Interviewer: The target is a CBS domain-containing protein from Haloarcula.

Its sequence: MNSLDTSIGQMMTKPVKTVDSELSARDVSKLLASEAVGPVVVETEYGRGILTKTDIIAGLRDGIDPDTTPVGDLMTTPVKTIEPGAPLEEAIDTMVEHSIKRLVVDGQADSVGILTTTDVMQELSPDLDRVVEMFAEG

The starting antibody Fv, numbered sequentially along each chain: VH: QVQLVQSGAEVKKPGASVKVSCKASGYTFTSSNIHWVRQAPGQGLEWMGRIKPRDGDAKYAPRLQDRVTMTRDTSTSTVYMELSSLRSEDTAVYYCARVDEDEYTFQYWGQGTTVTVSS VL: DVVMTQSPLSLPVTLGQPASISCKSSQSLDRYRGPPLLNWFQQRPGQSPRRLIYEVSKLASGVPDRFSGSGSGTDFTLKISRVEAEDVGVYYCMQLRYRPATFGQGTRLEIK

Co-folded model of the target and the binder:
């Protein structure tokens, strides 16, 4: 089995927090500041988005009021959902096709995860290291 | 493909209750909310409420809040809407609808369930 | 709740002529990122509603390009460039920005 056949669930180690879209940017900023995990999943009446520290910082730079701005206004959309049993290749294809850097991993009622391009690159990294090592010796 | 298949037509007497089912298939059941919308004969669409399949959290239209209950069964990918203390004005077609997470719209609608309330 | 008000409520149109439907919200649907979450649905006689337009102006798959949407803030418009017989039905706007989702009262399009 090559690394493209690795299932998404085999790569996921940490669930992420889910927040309601009506929470203020300030309230979610406090949560993000206190957690080791950067992004959160934002739930709305109509679907989900992803919110990062960078999203909040960009909003503050542009003059939002953190006490009155709901995170649903700041989140990244659209998001795509992928099942934990899906192979890594499907995740890559989805990210490329939709020009997105993150997928929501959800196929179970118990927990939600986020798969990033960084996670994908880390899974592929051993193959790249071997190639680089070979050329460095030649 | 995404499908929402509802239970069949019901005829009820005033004061009874009705429970309509909506079975979802073709997507991750917990990934989006299911909304209920009804349409009385010759009338427009009336939003009744929505349920979050992940945790069962539901919100109802204020005019119906005392009489409507929405539940779900994640093992069968099915949501339910129960309306109690039925009146003749509850005669309507009842629809379930799913938001498509990519498009932020009610892309998928059930076929509708006709509920007739008559004495 | 956000009130969605459509006009006209009845719209008789001659085949091949344009049609325009207005939808106004009781508060702005503008958001910091992305277009307003304003949708249009078509309901043909005896059928379930069908999505036409999402995010103000994006055409849903399978919808002919004679349909278009525009607007921002509180004012939105659905246009049909040339009405065809299959366009008969009731048209609804709906907002998804605020909890709970709310519909306009509908515009009945008829061929005169």

The structures and binding effects are computed, not measured, and may be mistaken.

In the first trial, which direction does affinity move with heavy-chain T28A+N33D?

Designer: It is predicted to stay about where it was. In CDR-H1, Ala28 loses threonine's contact with target Asp106, and Asp33 loses asparagine's hydrogen bond to the target's Thr44 backbone. Heavy-chain Lys52 picks up a bond to that backbone, which may compensate. The parent sequence, meaning the best so far, stays unchanged.

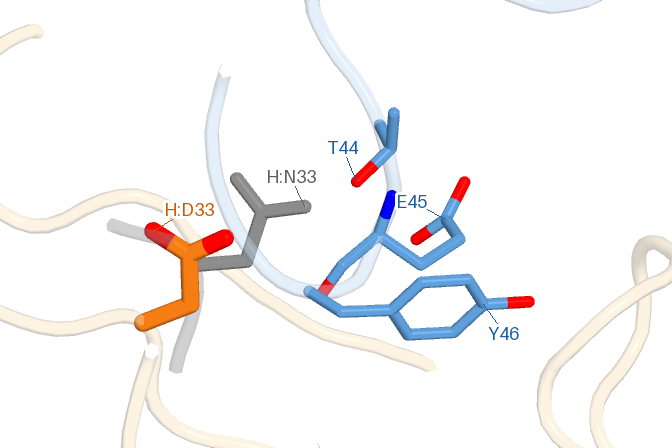
Heavy-chain N33D beside target Thr44, Glu45 and Tyr46, with the old side chain gray, the new one orange and target residues blue. Here and below, any dashes link polar atoms that lie close in one sampled model; only those that persist from model to model count as bonds in the text.

Interviewer: Does heavy-chain R54H hurt binding?

Designer: No, predicted binding is essentially unchanged, and the change is dropped. Arg54 in CDR-H2 forms a salt bridge with target Asp106 but sits near the target's positive Arg48. Histidine only grazes target Arg48 and Asp110, so losing an attraction and a repulsion together may even out.

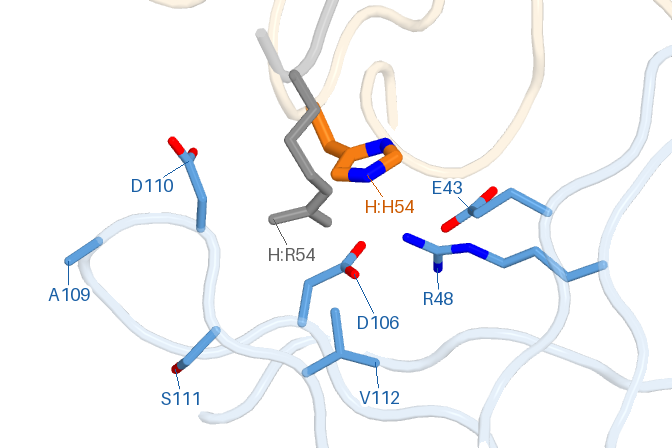
Heavy-chain R54H near target Arg48, Asp106 and Asp110.

Interviewer: Could heavy-chain T30V + light-chain Y32S boost binding?

Designer: No, the pair is predicted to reduce it sharply and is rejected. Heavy-chain Thr30 hydrogen-bonds to target Asp106. Light-chain Tyr32, in CDR-L1, lies against target Gly59, Asp62, Ile64, Asp73 and Leu74 and hydrogen-bonds to Asp62. Valine lacks a hydroxyl and serine lacks tyrosine's reach, so either could matter. The variant cannot be placed reliably on the target, leaving its contacts unknown.

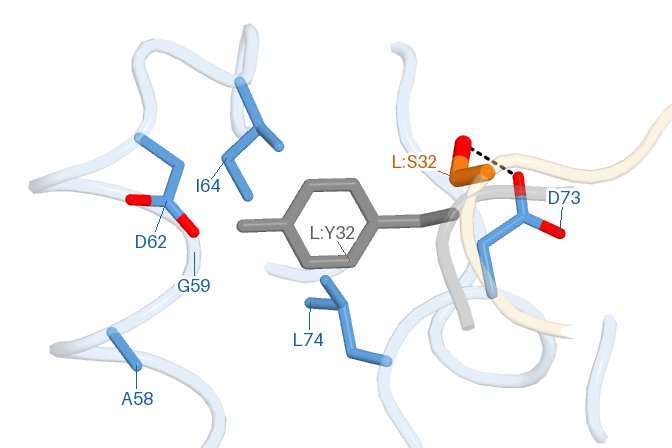
Light-chain Y32S with target Asp62, Ile64 and Leu74.

Interviewer: Briefly: heavy-chain R54M and binding?

Designer: No real effect is predicted, so arginine stays. Methionine gives up the salt bridge and merely brushes target Asp106 and Gly107. As with histidine, this suggests that the arginine contributes little overall.

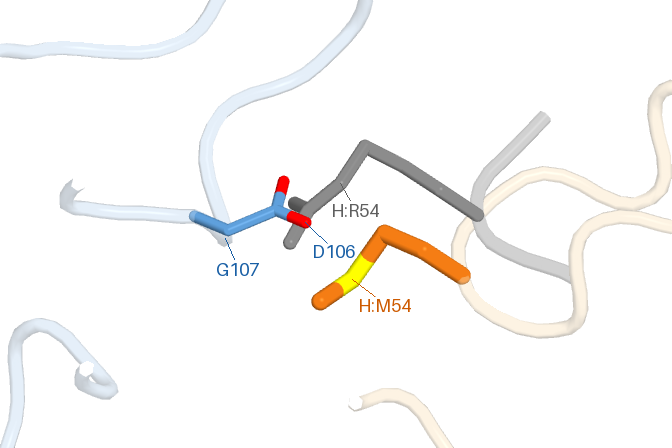
Heavy-chain R54M near target Asp106 and Gly107, with the old binder laid onto the new pose.

Interviewer: Is light-chain R99K an upgrade over the parent sequence?

Designer: No, it's a predicted sideways move and isn't kept. Arg99 in CDR-L3 forms salt bridges with target Asp20 and Glu45. Lysine preserves them and also reaches target Glu22. The extra pairing brings no evident gain, perhaps because charged groups must shed water to meet.

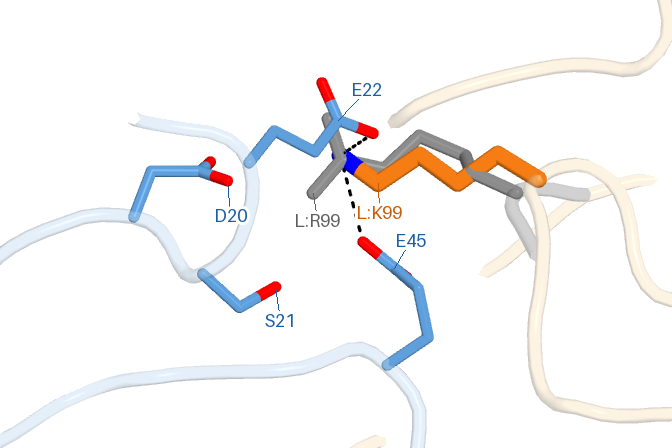
Light-chain R99K among target Asp20, Glu22 and Glu45.

Interviewer: Which way does affinity move with light-chain R33N?

Designer: Upward, in the prediction, so R33N enters the parent sequence. Arg33 in CDR-L1 touches target Leu74 and hydrogen-bonds to its backbone. Asparagine keeps that bond, adds another to target Asp55, rests against Thr76 and pairs backbone to backbone with Thr77. Heavy-chain Glu101 and Asp102 gain bonds to the target backbone at Arg48 and Thr81, respectively, although salt bridges to target Lys80 and Asp20 disappear. The shorter polar side chain may let the loops settle closer.

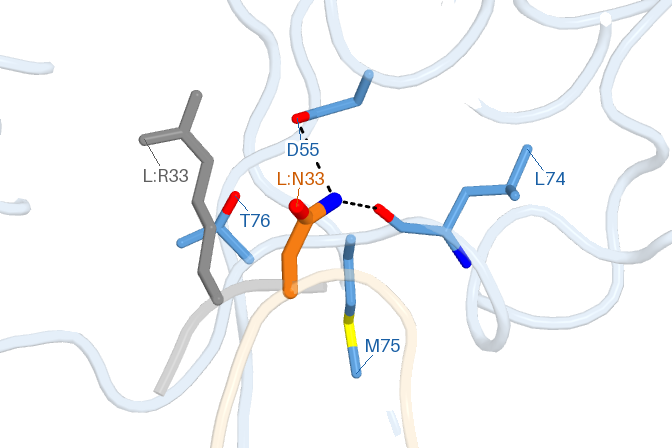
Light-chain R33N with target Asp55, Leu74 and Thr76, the old binder superimposed on the new pose.

Interviewer: Does heavy-chain Y104F hurt binding?

Designer: No, modelled binding is about the same, and tyrosine stays. Tyr104 in CDR-H3 sits against target Tyr46, Gly47, Arg48 and Thr77, hydrogen-bonding to the Arg48 backbone. Phenylalanine loses the bond but keeps those neighbours and adds target Thr44 and Met75. The ring seems to matter more than the hydroxyl.

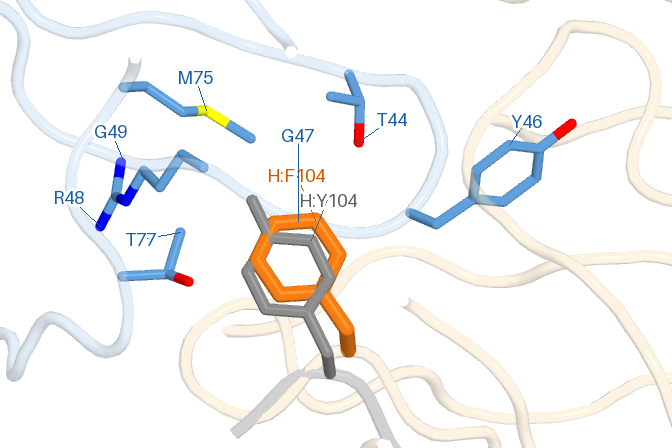
Heavy-chain Y104F amid target Tyr46, Gly47, Arg48 and Thr77.

Interviewer: Could light-chain Y32R strengthen binding?

Designer: Yes, it is predicted to, and it is carried forward. In the current parent sequence, light-chain Tyr32 touches target Asp62, Ile64 and Leu74 without a hydrogen bond. Arginine loses the Ile64 contact but forms a salt bridge with Asp62 while still leaning on Leu74. A long side chain with a positive tip plausibly suits this patch, where an acid adjoins a hydrophobic surface.

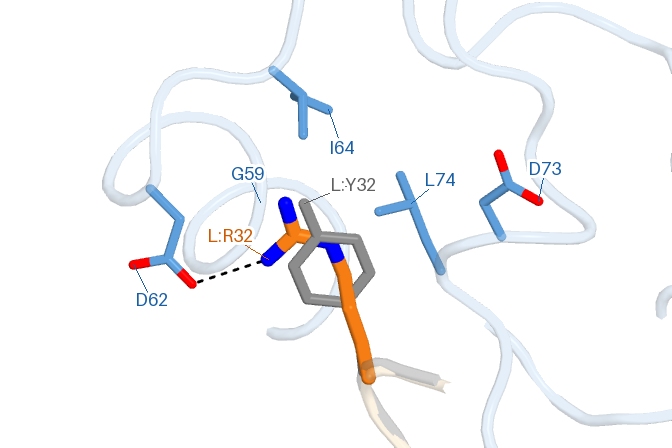
Light-chain Y32R beside target Asp62, Ile64 and Leu74.

Interviewer: Briefly: heavy-chain R54K+V99L and binding?

Designer: The pair improves predicted binding, and both changes are kept. Heavy-chain Lys54 trades the salt bridge with target Asp106 for a hydrogen bond to the target's Ala109 backbone. In CDR-H3, Val99 hardly reaches target Tyr46, whereas the longer leucine rests against it. Light-chain Leu37 also gains contact with target Pro78. Better filling around the target's tyrosine is a reasonable explanation, but neither change is tested alone.

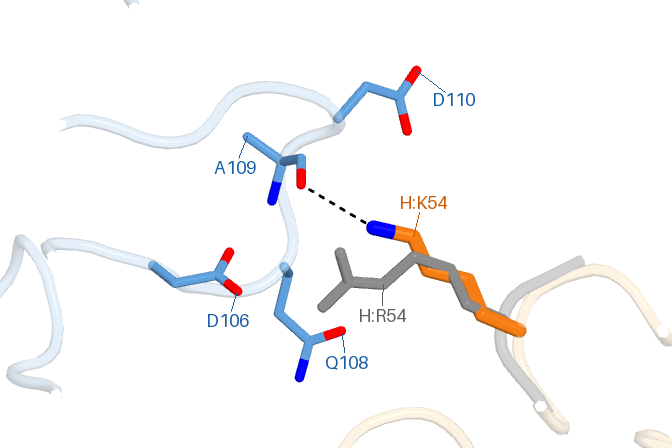
Heavy-chain R54K near target Asp106 and Ala109.

Interviewer: Is light-chain R31L+L96V an upgrade over the parent sequence?

Designer: Yes, it's a predicted upgrade, and both are adopted. In CDR-L1, Leu31 loses arginine's hydrogen bond to the target's Met75 backbone and only skims Gly72 and Thr77. In CDR-L3, Val96 contacts target Tyr46 as leucine did. Heavy-chain His35 and Arg50 regain contacts with target Glu45, while light-chain Asn33 loses its bond to target Asp55. These mixed shifts don't clearly explain the gain or single out either change.

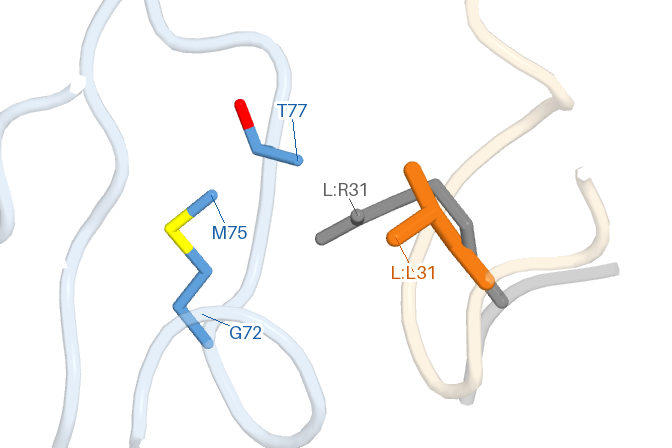
Light-chain R31L with target Gly72, Met75 and Thr77.

Interviewer: Which direction does affinity take with heavy-chain L99N+Y104F?

Designer: Computed affinity stays put, so neither is kept. Heavy-chain Asn99 replaces leucine's packing against target Tyr46 with a hydrogen bond to that residue's backbone. Heavy-chain Phe104 loses the bonds to target Arg48 and Thr77 but still lies against both. Heavy-chain Lys54 gains a salt bridge with target Asp106, so gains and losses may balance.

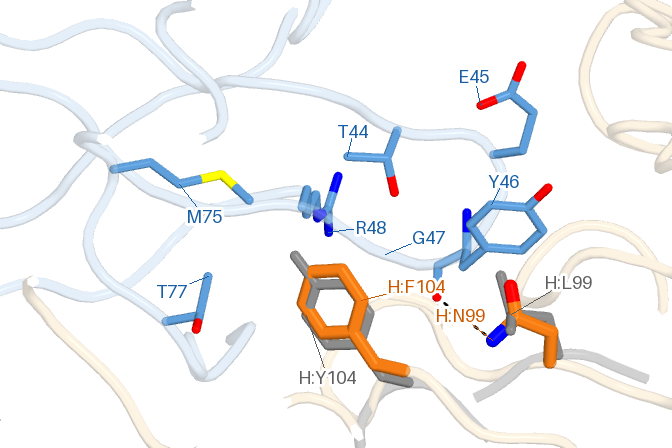
Heavy-chain L99N+Y104F around target Tyr46, Arg48 and Thr77.

Interviewer: Does heavy-chain T105S hurt binding?

Designer: No, binding is expected to be essentially unchanged. Neither threonine nor serine at this CDR-H3 position makes lasting contact with the target, which probably explains why removing a methyl group matters little. The parent sequence stands.

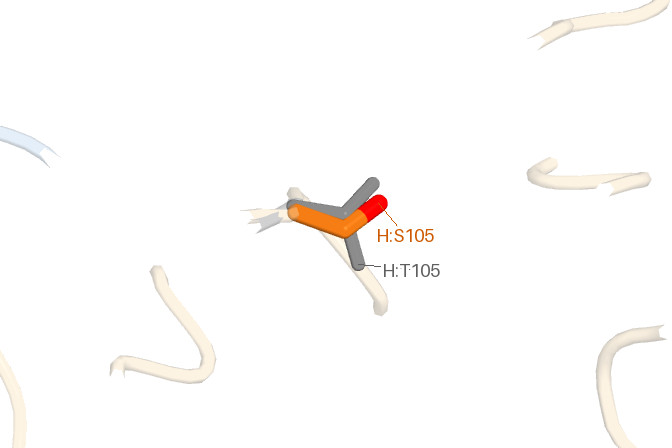
Heavy-chain T105S, with no target residue close enough to draw.

Interviewer: Could light-chain R99S boost binding?

Designer: No, predicted binding stays level, and arginine remains. Serine gives up the salt bridges with target Asp20 and Glu45 and makes only glancing contact with Glu45 and Tyr46. Together with the lysine trial, this suggests that charge pairing here adds little, however convincing it looks.

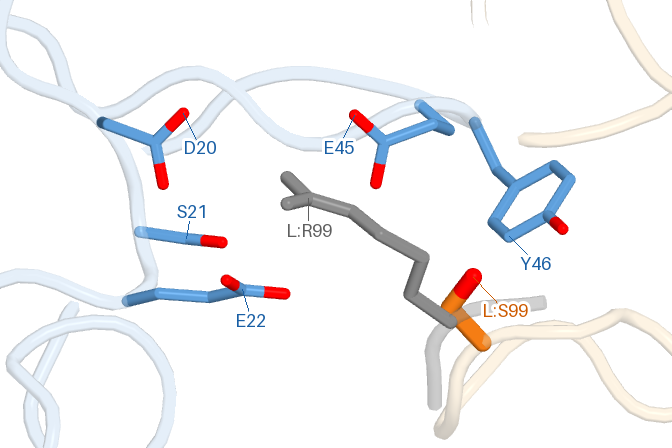
Light-chain R99S near target Asp20, Glu45 and Tyr46.

Interviewer: Briefly: heavy-chain Y104V + light-chain N33T and binding?

Designer: The pair greatly impairs predicted binding and is discarded. Heavy-chain Tyr104 spans target Tyr46, Gly47, Thr77 and Pro78, with hydrogen bonds to Arg48 and Thr77; valine retains only the Tyr46 contact. Light-chain Thr33 loses asparagine's bonds to the target backbone at Leu74 and Thr77 and scarcely meets Thr76 and Thr77. Both replacements branch close to the backbone and may fit poorly, but their shares of the damage can't be separated.

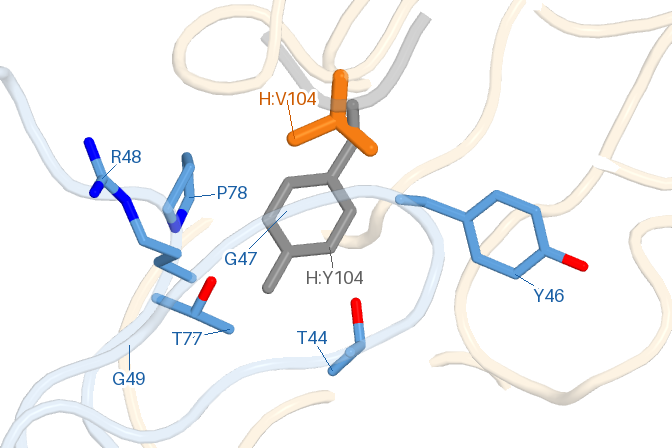
Heavy-chain Y104V with target Tyr46, Arg48, Thr77 and Pro78.

Interviewer: Is heavy-chain D102V an upgrade over the parent sequence?

Designer: No, it's a large predicted downgrade, so aspartate stays. Asp102 in CDR-H3 sits against target Lys80 and Thr81, hydrogen-bonding to both the backbone and side chain of Thr81. Valine's side chain cannot make such bonds, and it touches only Lys80. Heavy-chain Trp47 and Glu101 also lose packing against target Glu45 and Arg48, respectively. Since this change comes alone, it points to the aspartate as a polar anchor.

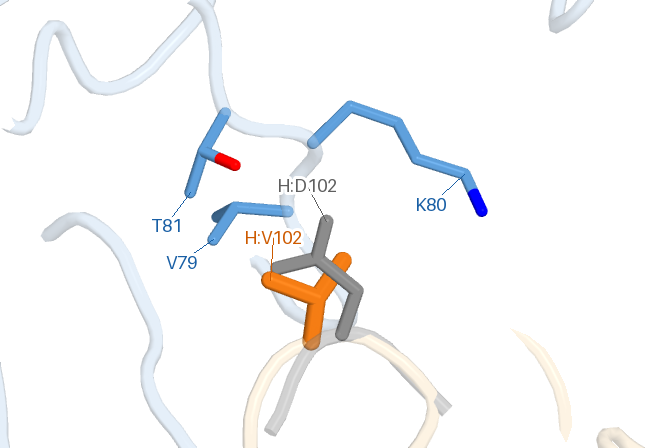
Heavy-chain D102V beside target Val79, Lys80 and Thr81.

Interviewer: Which design comes out best overall?

Designer: The one carrying heavy-chain R54K+V99L and light-chain R31L+Y32R+R33N+L96V. It is predicted to bind far better than the start, and its interface is modelled with confidence.

Its sequence: VH: QVQLVQSGAEVKKPGASVKVSCKASGYTFTSSNIHWVRQAPGQGLEWMGRIKPKDGDAKYAPRLQDRVTMTRDTSTSTVYMELSSLRSEDTAVYYCARLDEDEYTFQYWGQGTTVTVSS VL: DVVMTQSPLSLPVTLGQPASISCKSSQSLDLRNGPPLLNWFQQRPGQSPRRLIYEVSKLASGVPDRFSGSGSGTDFTLKISRVEAEDVGVYYCMQVRYRPATFGQGTRLEIK

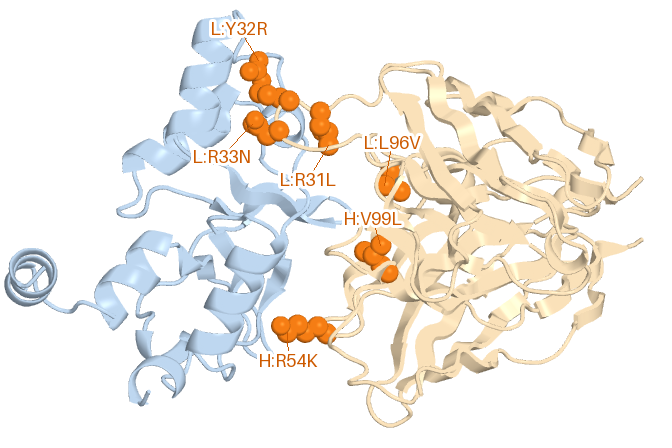
The whole final complex, with the target pale blue, the binder pale orange and side chains that differ from the start as orange spheres.

Interviewer: What does this target want from a binder?

Designer: The predictions favor hydrogen bonds to its backbone and close packing around its Tyr46. Single changes give the clearest evidence: light-chain 33 suits an asparagine along target Leu74 to Thr77, light-chain 32 an arginine reaching target Asp62, and heavy-chain 102 an aspartate bonding to target Thr81.

Around target Tyr46, they favor an aromatic ring at heavy-chain 104, with the hydroxyl optional. Heavy-chain Leu99 and light-chain Val96 fit there too, though each arrives with another change, and heavy-chain Asn99 is tolerated alongside Phe104. Heavy-chain 54 and 105 and light-chain 99 appear more forgiving.

The predictions argue against valine at heavy-chain 102, and against the pairs that shrink heavy-chain 104 or light-chain 32 while altering another hydrogen-bonding residue. They also give no reason to add salt bridges indiscriminately: one at target Asp62 accompanies better predicted binding, while those from light-chain 99 come and go with little effect.